The target is an AraC effector-binding domain-containing protein from Bacillota.

Target sequence: MDYKIIEKDSFTVMGASKTFKYDSAKTEIPKFWLEVHQPEKKKGVCGMYGISIDESMGSDEFEYLIADNYNPAAEIPEGFVTKVIPAYTWAVFACRGGMPRSLQDVNKKIFSEWLPNSKDYEIAAGYNIEMYSDPAKYTKGIQDEKYYSEIWIPVKKK

Starting minibinder sequence: SPLYLLYQNLPPEGKQILVDEMVKLLEENGVESVDEFDDEPKKEMAEFAKKVFEENGLSFDYDEDEDFNDNDFGQVILLYAEDDYLEMKKNQ

The two are predicted to dock like this:
Amino acid sequence: MDYKIIEKDSFTVMGASKTFKYDSAKTEIPKFWLEVHQPEKKKGVCGMYGISIDESMGSDEFEYLIADNYNPAAEIPEGFVTKVIPAYTWAVFACRGGMPRSLQDVNKKIFSEWLPNSKDYEIAAGYNIEMYSDPAKYTKGIQDEKYYSEIWIPVKKK
Amino acid sequence: SPLYLLYQNLPPEGKQILVDEMVKLLEENGVESVDEFDDEPKKEMAEFAKKVFEENGLSFDYDEDEDFNDNDFGQVILLYAEDDYLEMKKNQ
């Protein structure tokens, strides 16, 4: 599995935030992506990140953000927020190939193989980040065999 | 979301075909919202939508599992089609 360990200071993202229940998130989060990018709305976010936050790590709900890196020189669109992501050590997993398969395969291996078998690391916090490359840079968009995305898991040494 | 990005690549005529199928399924099942569907209409939409994507040179390659299956795929496409339908009605 292709991954690296990165220590990263806190950083600020800007985007749309909504609370979801785990039971319905797999259909409602895709709807949230559509709502944020509706043609009648002036979009101030590309959606480089999908960020899931459950600080208790046992709630039936979590906060989800569709966000970009915060640009202090840019206007924040009405209804959008900034969020500070805390400093963590991250396990950053590379997902290579067309989506969603490349992302699904890596995510499954993280939770079924990597975490259970890790001698060095355990989950540090209830954050999960998916990072998406710009589809416009690829001839076949997100279905391009060279498409690149990432899964970020906060970790700490055991 | 990957499915959102895939759907955005579908041309307007393909989106209209999905909207028409969603409306047909509402009528056939006697419901007013896609949230009211049982699993069978969701699976029917999933199979239908895969063909529409293929006809437009697109595909959504995933493995069915406990976390994501054809019913989930169909439900997401139904939600997208319903949202497009409601936006079309607001503009008429």

All structures and changes in binding described here are computed predictions, not measurements.

What happens on changing the binder's leucine 5 to arginine, in helix 1, where the leucine rests against the target's Pro135 and Ile142? The swap is predicted to be harmful and is dropped. The variant cannot be placed reliably on the target, but a charged side chain probably suits this nonpolar patch poorly.

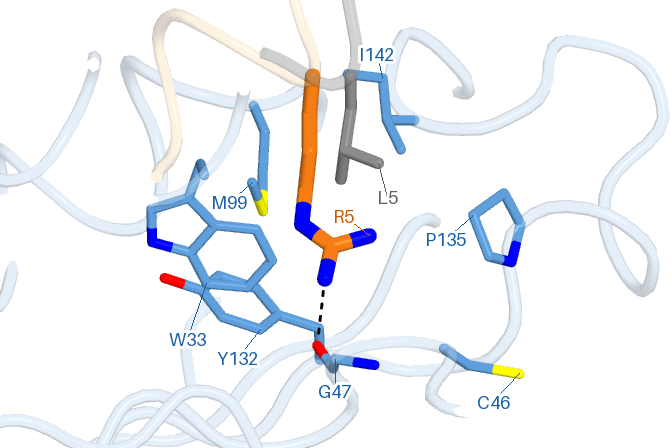
Leucine 5 to arginine near the target's Tyr132, Pro135 and Ile142, with the old side chain gray, the new one orange and target residues blue. Only one of the repeated predictions is pictured each time, with dashes for its possible hydrogen bonds; the text counts only contacts that most of the models share.

How does changing phenylalanine 60 to leucine affect a binder loop that leans on the target's Pro100? Predicted binding stays about level, and the starting design remains the best design so far. Leucine also reaches Pro100, suggesting that this contact does not need an aromatic ring.

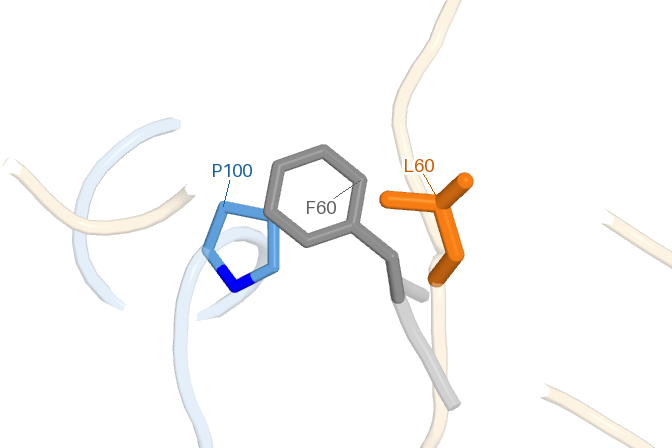
Phenylalanine 60 to leucine, beside the target's Pro100.

In that loop, Leu58 grazes the target's Gln143 and Ser59 hydrogen-bonds to it through the backbone, so what follows from changing leucine 58 to isoleucine and serine 59 to alanine? The pair is predicted to be harmless but is not kept. Ile58 settles against Gln143, and Ala59 retains the bond, which needs no serine hydroxyl. The binder's Asp61 loses its backbone bond to the target's Arg101, so small gains and losses may cancel.

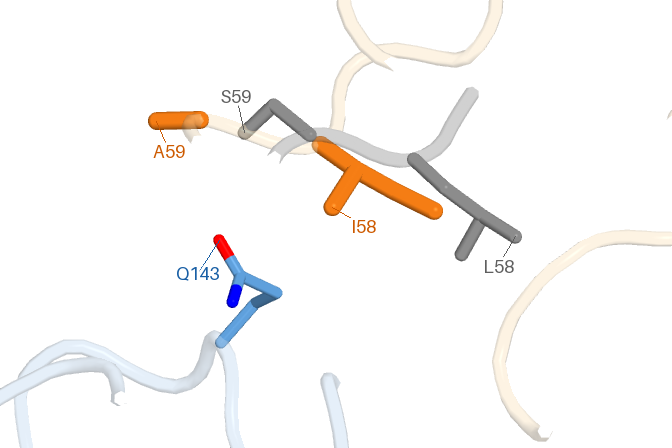
Leucine 58 to isoleucine and serine 59 to alanine, with the target's Gln143.

What about changing aspartate 63 to glutamate, where the binder loop forms a salt bridge with the target's Arg101 close to its negatively charged Asp105? The predicted effect is neutral, and aspartate stays. The longer glutamate keeps that bridge and adds one to the target's Lys108, plus a backbone hydrogen bond to its Gln104. Asp105 is still close, and the contacts do not explain why the additions bring no gain.

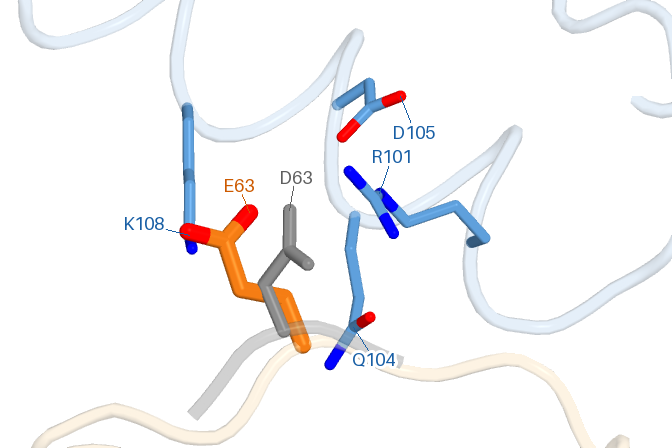
Aspartate 63 to glutamate, among the target's Arg101, Gln104, Asp105 and Lys108.

Gln75, in the binder's helix 4, touches the target's Thr27, so what does changing glutamine 75 to tyrosine do? The variant is expected to bind about as well and is set aside. Tyrosine touches the same threonine, while the binder's Asp65 loses a salt bridge with the target's Lys108. The ring seems to find nothing extra to hold.

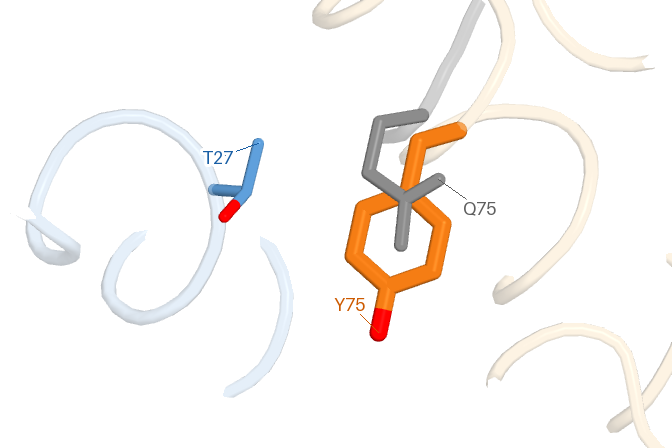
Glutamine 75 to tyrosine, next to the target's Thr27.

Back in helix 1, what comes of changing leucine 6 to lysine, where the leucine lies against the target's Gln143? A weaker binder is expected, so leucine stays. No dependable bound arrangement emerges, leaving only the inference that this position prefers a nonpolar side chain to a flexible, charged one.

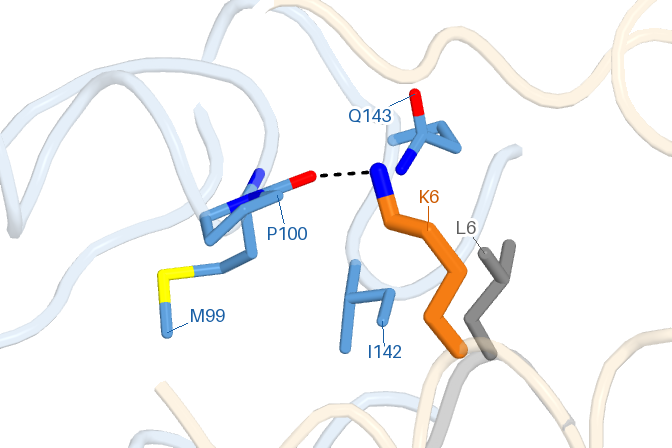
Leucine 6 to lysine, near the target's Met99, Pro100, Ile142 and Gln143.

With Ser59 bonded through the backbone to the target's Gln143 and Gln75 against its Thr27, what results from changing the binder's serine 59 to valine and glutamine 75 to glutamate? The predicted effect is strongly positive, and this becomes the best design so far. Glu75 forms a salt bridge with the target's Lys31 despite the like charge of its nearby Glu28, while Val59 only skims the target's Pro100 and Gln143. The binder loop also trades some bonds with the target's Arg101 for others with its Gln104 and Lys26. Pairing with Lys31 is a plausible cause, but neither swap is tested alone.

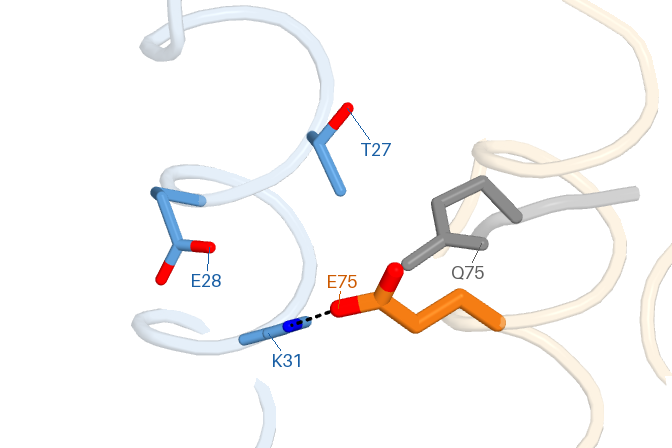
Glutamine 75 to glutamate, with the target's Thr27, Glu28 and Lys31.

On this new background, how does changing leucine 58 to lysine play out where the binder loop presses on the target's Gln143? It is predicted to be very harmful and is discarded. Lysine still meets Gln143, but other contacts are reshuffled: some form, while the binder's Asp61, Asp65 and Phe68 lose their links to the target's Gln104, Lys26 and Thr27, respectively. Since isoleucine is tolerated earlier, a hydrophobic residue here may help position the loop.

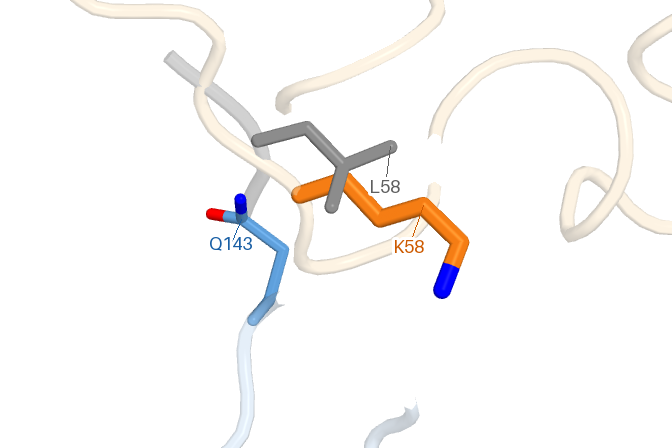
Leucine 58 to lysine, beside the target's Gln143.

Now that the binder's Leu5 sits against the target's Met99, Tyr132 and Ile142, what does changing leucine 5 to arginine bring? This variant is expected to be a much weaker binder, and leucine is retained. Arginine touches Ile142 and hydrogen-bonds to the backbone of the target's Cys46 and Gly47, but leaves Met99 and Tyr132, and some binder loop contacts vanish. The new bonds probably cannot repay the cost of putting a charge in a hydrophobic site.

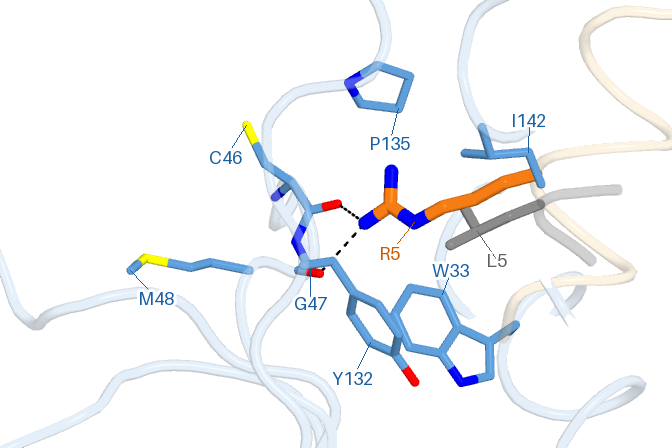
Leucine 5 to arginine, among the target's Cys46, Gly47, Tyr132 and Ile142.

The binder's Tyr4, in helix 1, contacts the target's Trp33, Leu34 and His37, while Tyr80, in helix 4, covers the target's Pro30 and Leu34 and hydrogen-bonds to the Pro30 backbone. What happens on changing tyrosine 4 to leucine and tyrosine 80 to methionine? The predicted effect is strongly negative, so both tyrosines stay. The new contacts are too uncertain to describe. Losing the broad rings and a bonding hydroxyl likely loosens the fit along this target helix, though the blame cannot be divided.

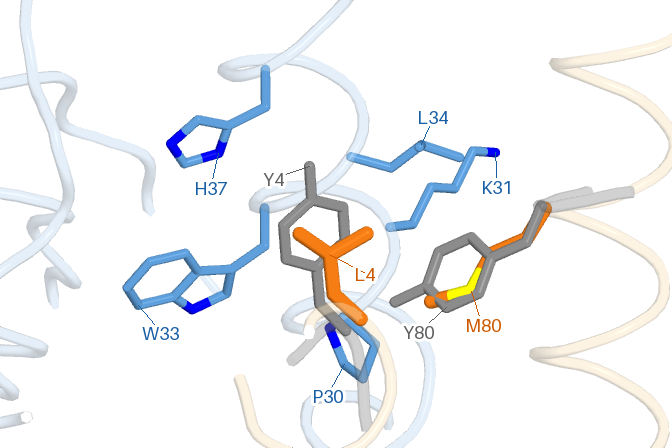
Tyrosine 4 to leucine and tyrosine 80 to methionine, along the target's Pro30, Trp33, Leu34 and His37.

What is the effect of changing valine 59 to tryptophan, where the binder loop only brushes the target's Pro100 and Gln143? The swap is predicted to be harmful and is not adopted. Tryptophan lies against the target's Arg101 and Gln143, but the binder's Asp65 loses its salt bridge to the target's Lys26. The bulky ring may displace a loop that accommodates serine, alanine or valine.

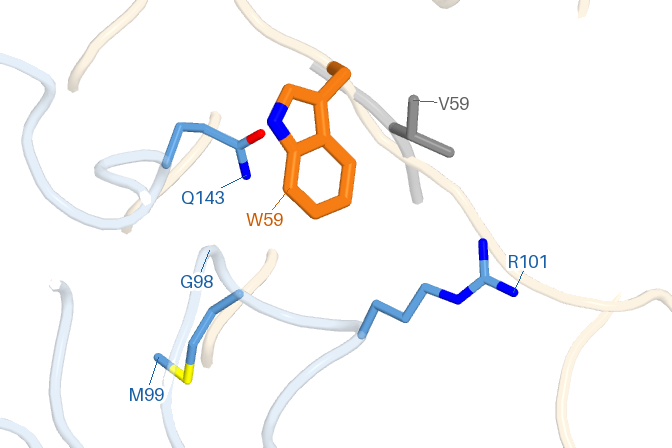
Valine 59 to tryptophan, near the target's Arg101 and Gln143.

Asn9, in the binder's helix 1, hydrogen-bonds to the backbone of the target's Lys140 and touches its Ile142, so how does changing asparagine 9 to glutamine fare? A stronger binder is expected, making this the best design so far. Glutamine bonds to the backbone of both residues and rests on Gly141 between them. Its extra carbon probably brings the amide within better reach of this target loop, although contacts shift elsewhere too.

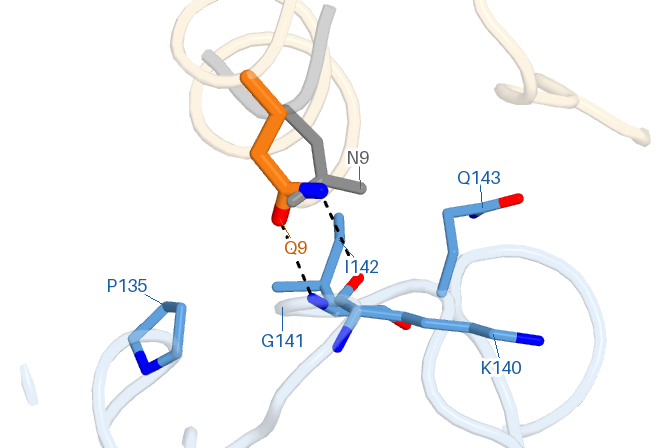
Asparagine 9 to glutamine, with the target's Lys140, Gly141 and Ile142.

The binder's Met22, in helix 2, has no lasting target contact, whereas Tyr80 lies on the target's Pro30 and Leu34 and bonds to the Pro30 backbone. What follows from changing methionine 22 to isoleucine and tyrosine 80 to isoleucine? Together they are predicted to be very harmful, and neither is kept. Ile80 holds only Leu34, and the salt bridge from the binder's Glu75 to the target's Lys31 disappears. Losing tyrosine's reach and hydroxyl is a likely cause, but Ile22 could also disturb the binder's fold.

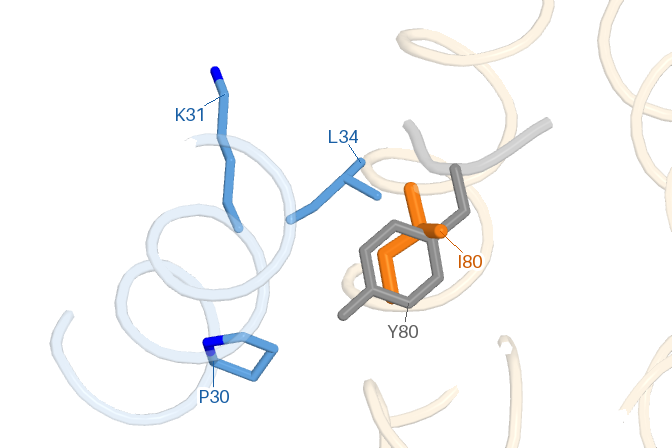
Tyrosine 80 to isoleucine, beside the target's Pro30, Lys31 and Leu34.

What does changing the binder's leucine 5 to methionine do, with the leucine now against the target's Tyr132 and Ile142? The swap is predicted to be helpful and joins the best design so far. Methionine keeps both neighbors and also reaches the target's Trp33. Like arginine it is long and flexible, but being uncharged, it probably fills this hydrophobic site at less cost.

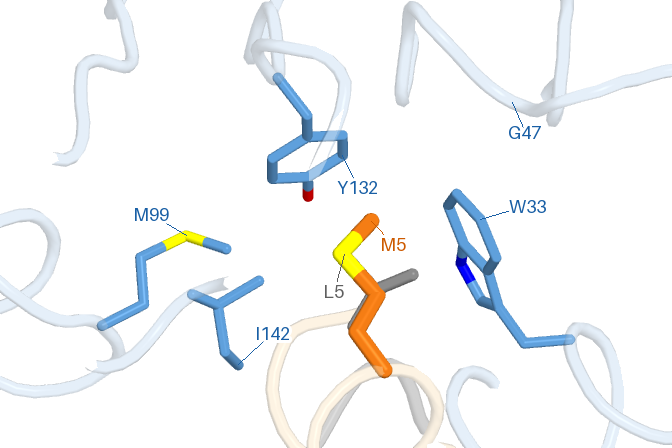
Leucine 5 to methionine, among the target's Trp33, Tyr132 and Ile142.

Ser1, at the binder's tip, touches the target's Trp33, and Asp83, in helix 4, touches the target's Leu34 and hydrogen-bonds to its Gln38. What results from changing serine 1 to isoleucine and aspartate 83 to serine? A much weaker binder is expected, and the pair is dropped. Both positions keep their contacts, yet the binder's Glu75 parts from the target's Lys31. That loss may matter, but the local contacts do not explain it or single out either swap.

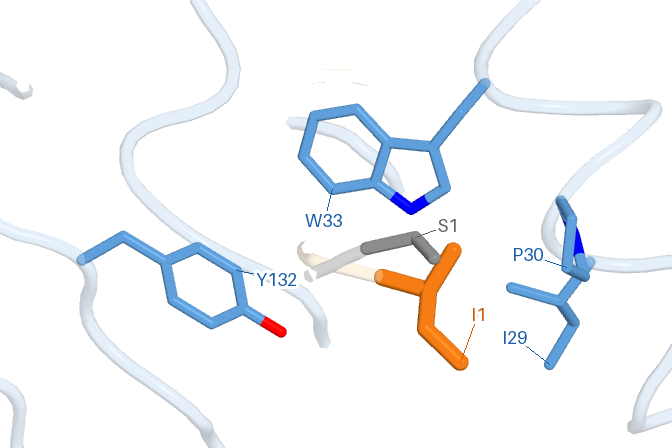
Serine 1 to isoleucine, near the target's Pro30, Trp33 and Tyr132.

With Met5 in place, what comes of changing the binder's glutamine 9 to asparagine, where glutamine bonds to the backbone of the target's Lys140 and Ile142 and rests on Gly141? The predicted effect is strongly negative, so glutamine stays. Asparagine makes only glancing contact with that loop, and the binder's Pro2 and Asp63 lose their links to the target's Met99 and Arg101. This supports the inference that the amide's reach matters.

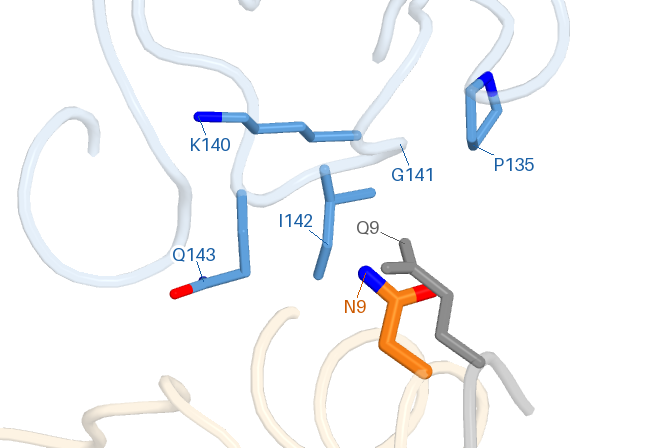
Glutamine 9 to asparagine, with the target's Lys140, Gly141, Ile142 and Gln143.

The best design overall carries Met5, Gln9, Val59 and Glu75. Its interface is modelled with confidence, and it is expected to be a much stronger binder than the start.

Final sequence: SPLYMLYQQLPPEGKQILVDEMVKLLEENGVESVDEFDDEPKKEMAEFAKKVFEENGLVFDYDEDEDFNDNDFGEVILLYAEDDYLEMKKNQ

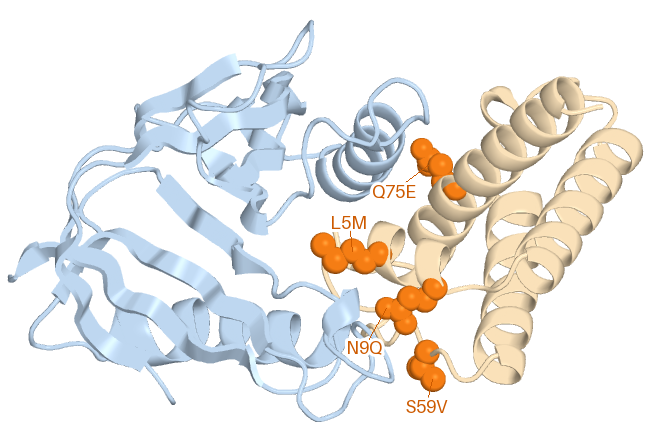
The whole final complex, with the target pale blue, the binder pale orange and side chains that differ from the start as orange spheres.

The predictions favor a binder whose helix 1 offers a flexible hydrophobic residue at position 5 for the target's Trp33, Tyr132 and Ile142, a leucine at 6, and an amide at 9 long enough to bond to the backbone of the target's Lys140 and Ile142. Along the target helix bearing Pro30, Lys31 and Leu34, they favor binder tyrosines at 4 and 80 and glutamate at 75, with Ser1 and Asp83 retained, though these preferences rest on paired swaps.

In the binder loop, they favor hydrophobic residues at 58 and 60 and a small one at 59, and accept either acidic residue at 63, facing the target's Arg101. They argue against positive charge at binder positions 5, 6 and 58, a bulky ring at 59 and a shorter amide at 9.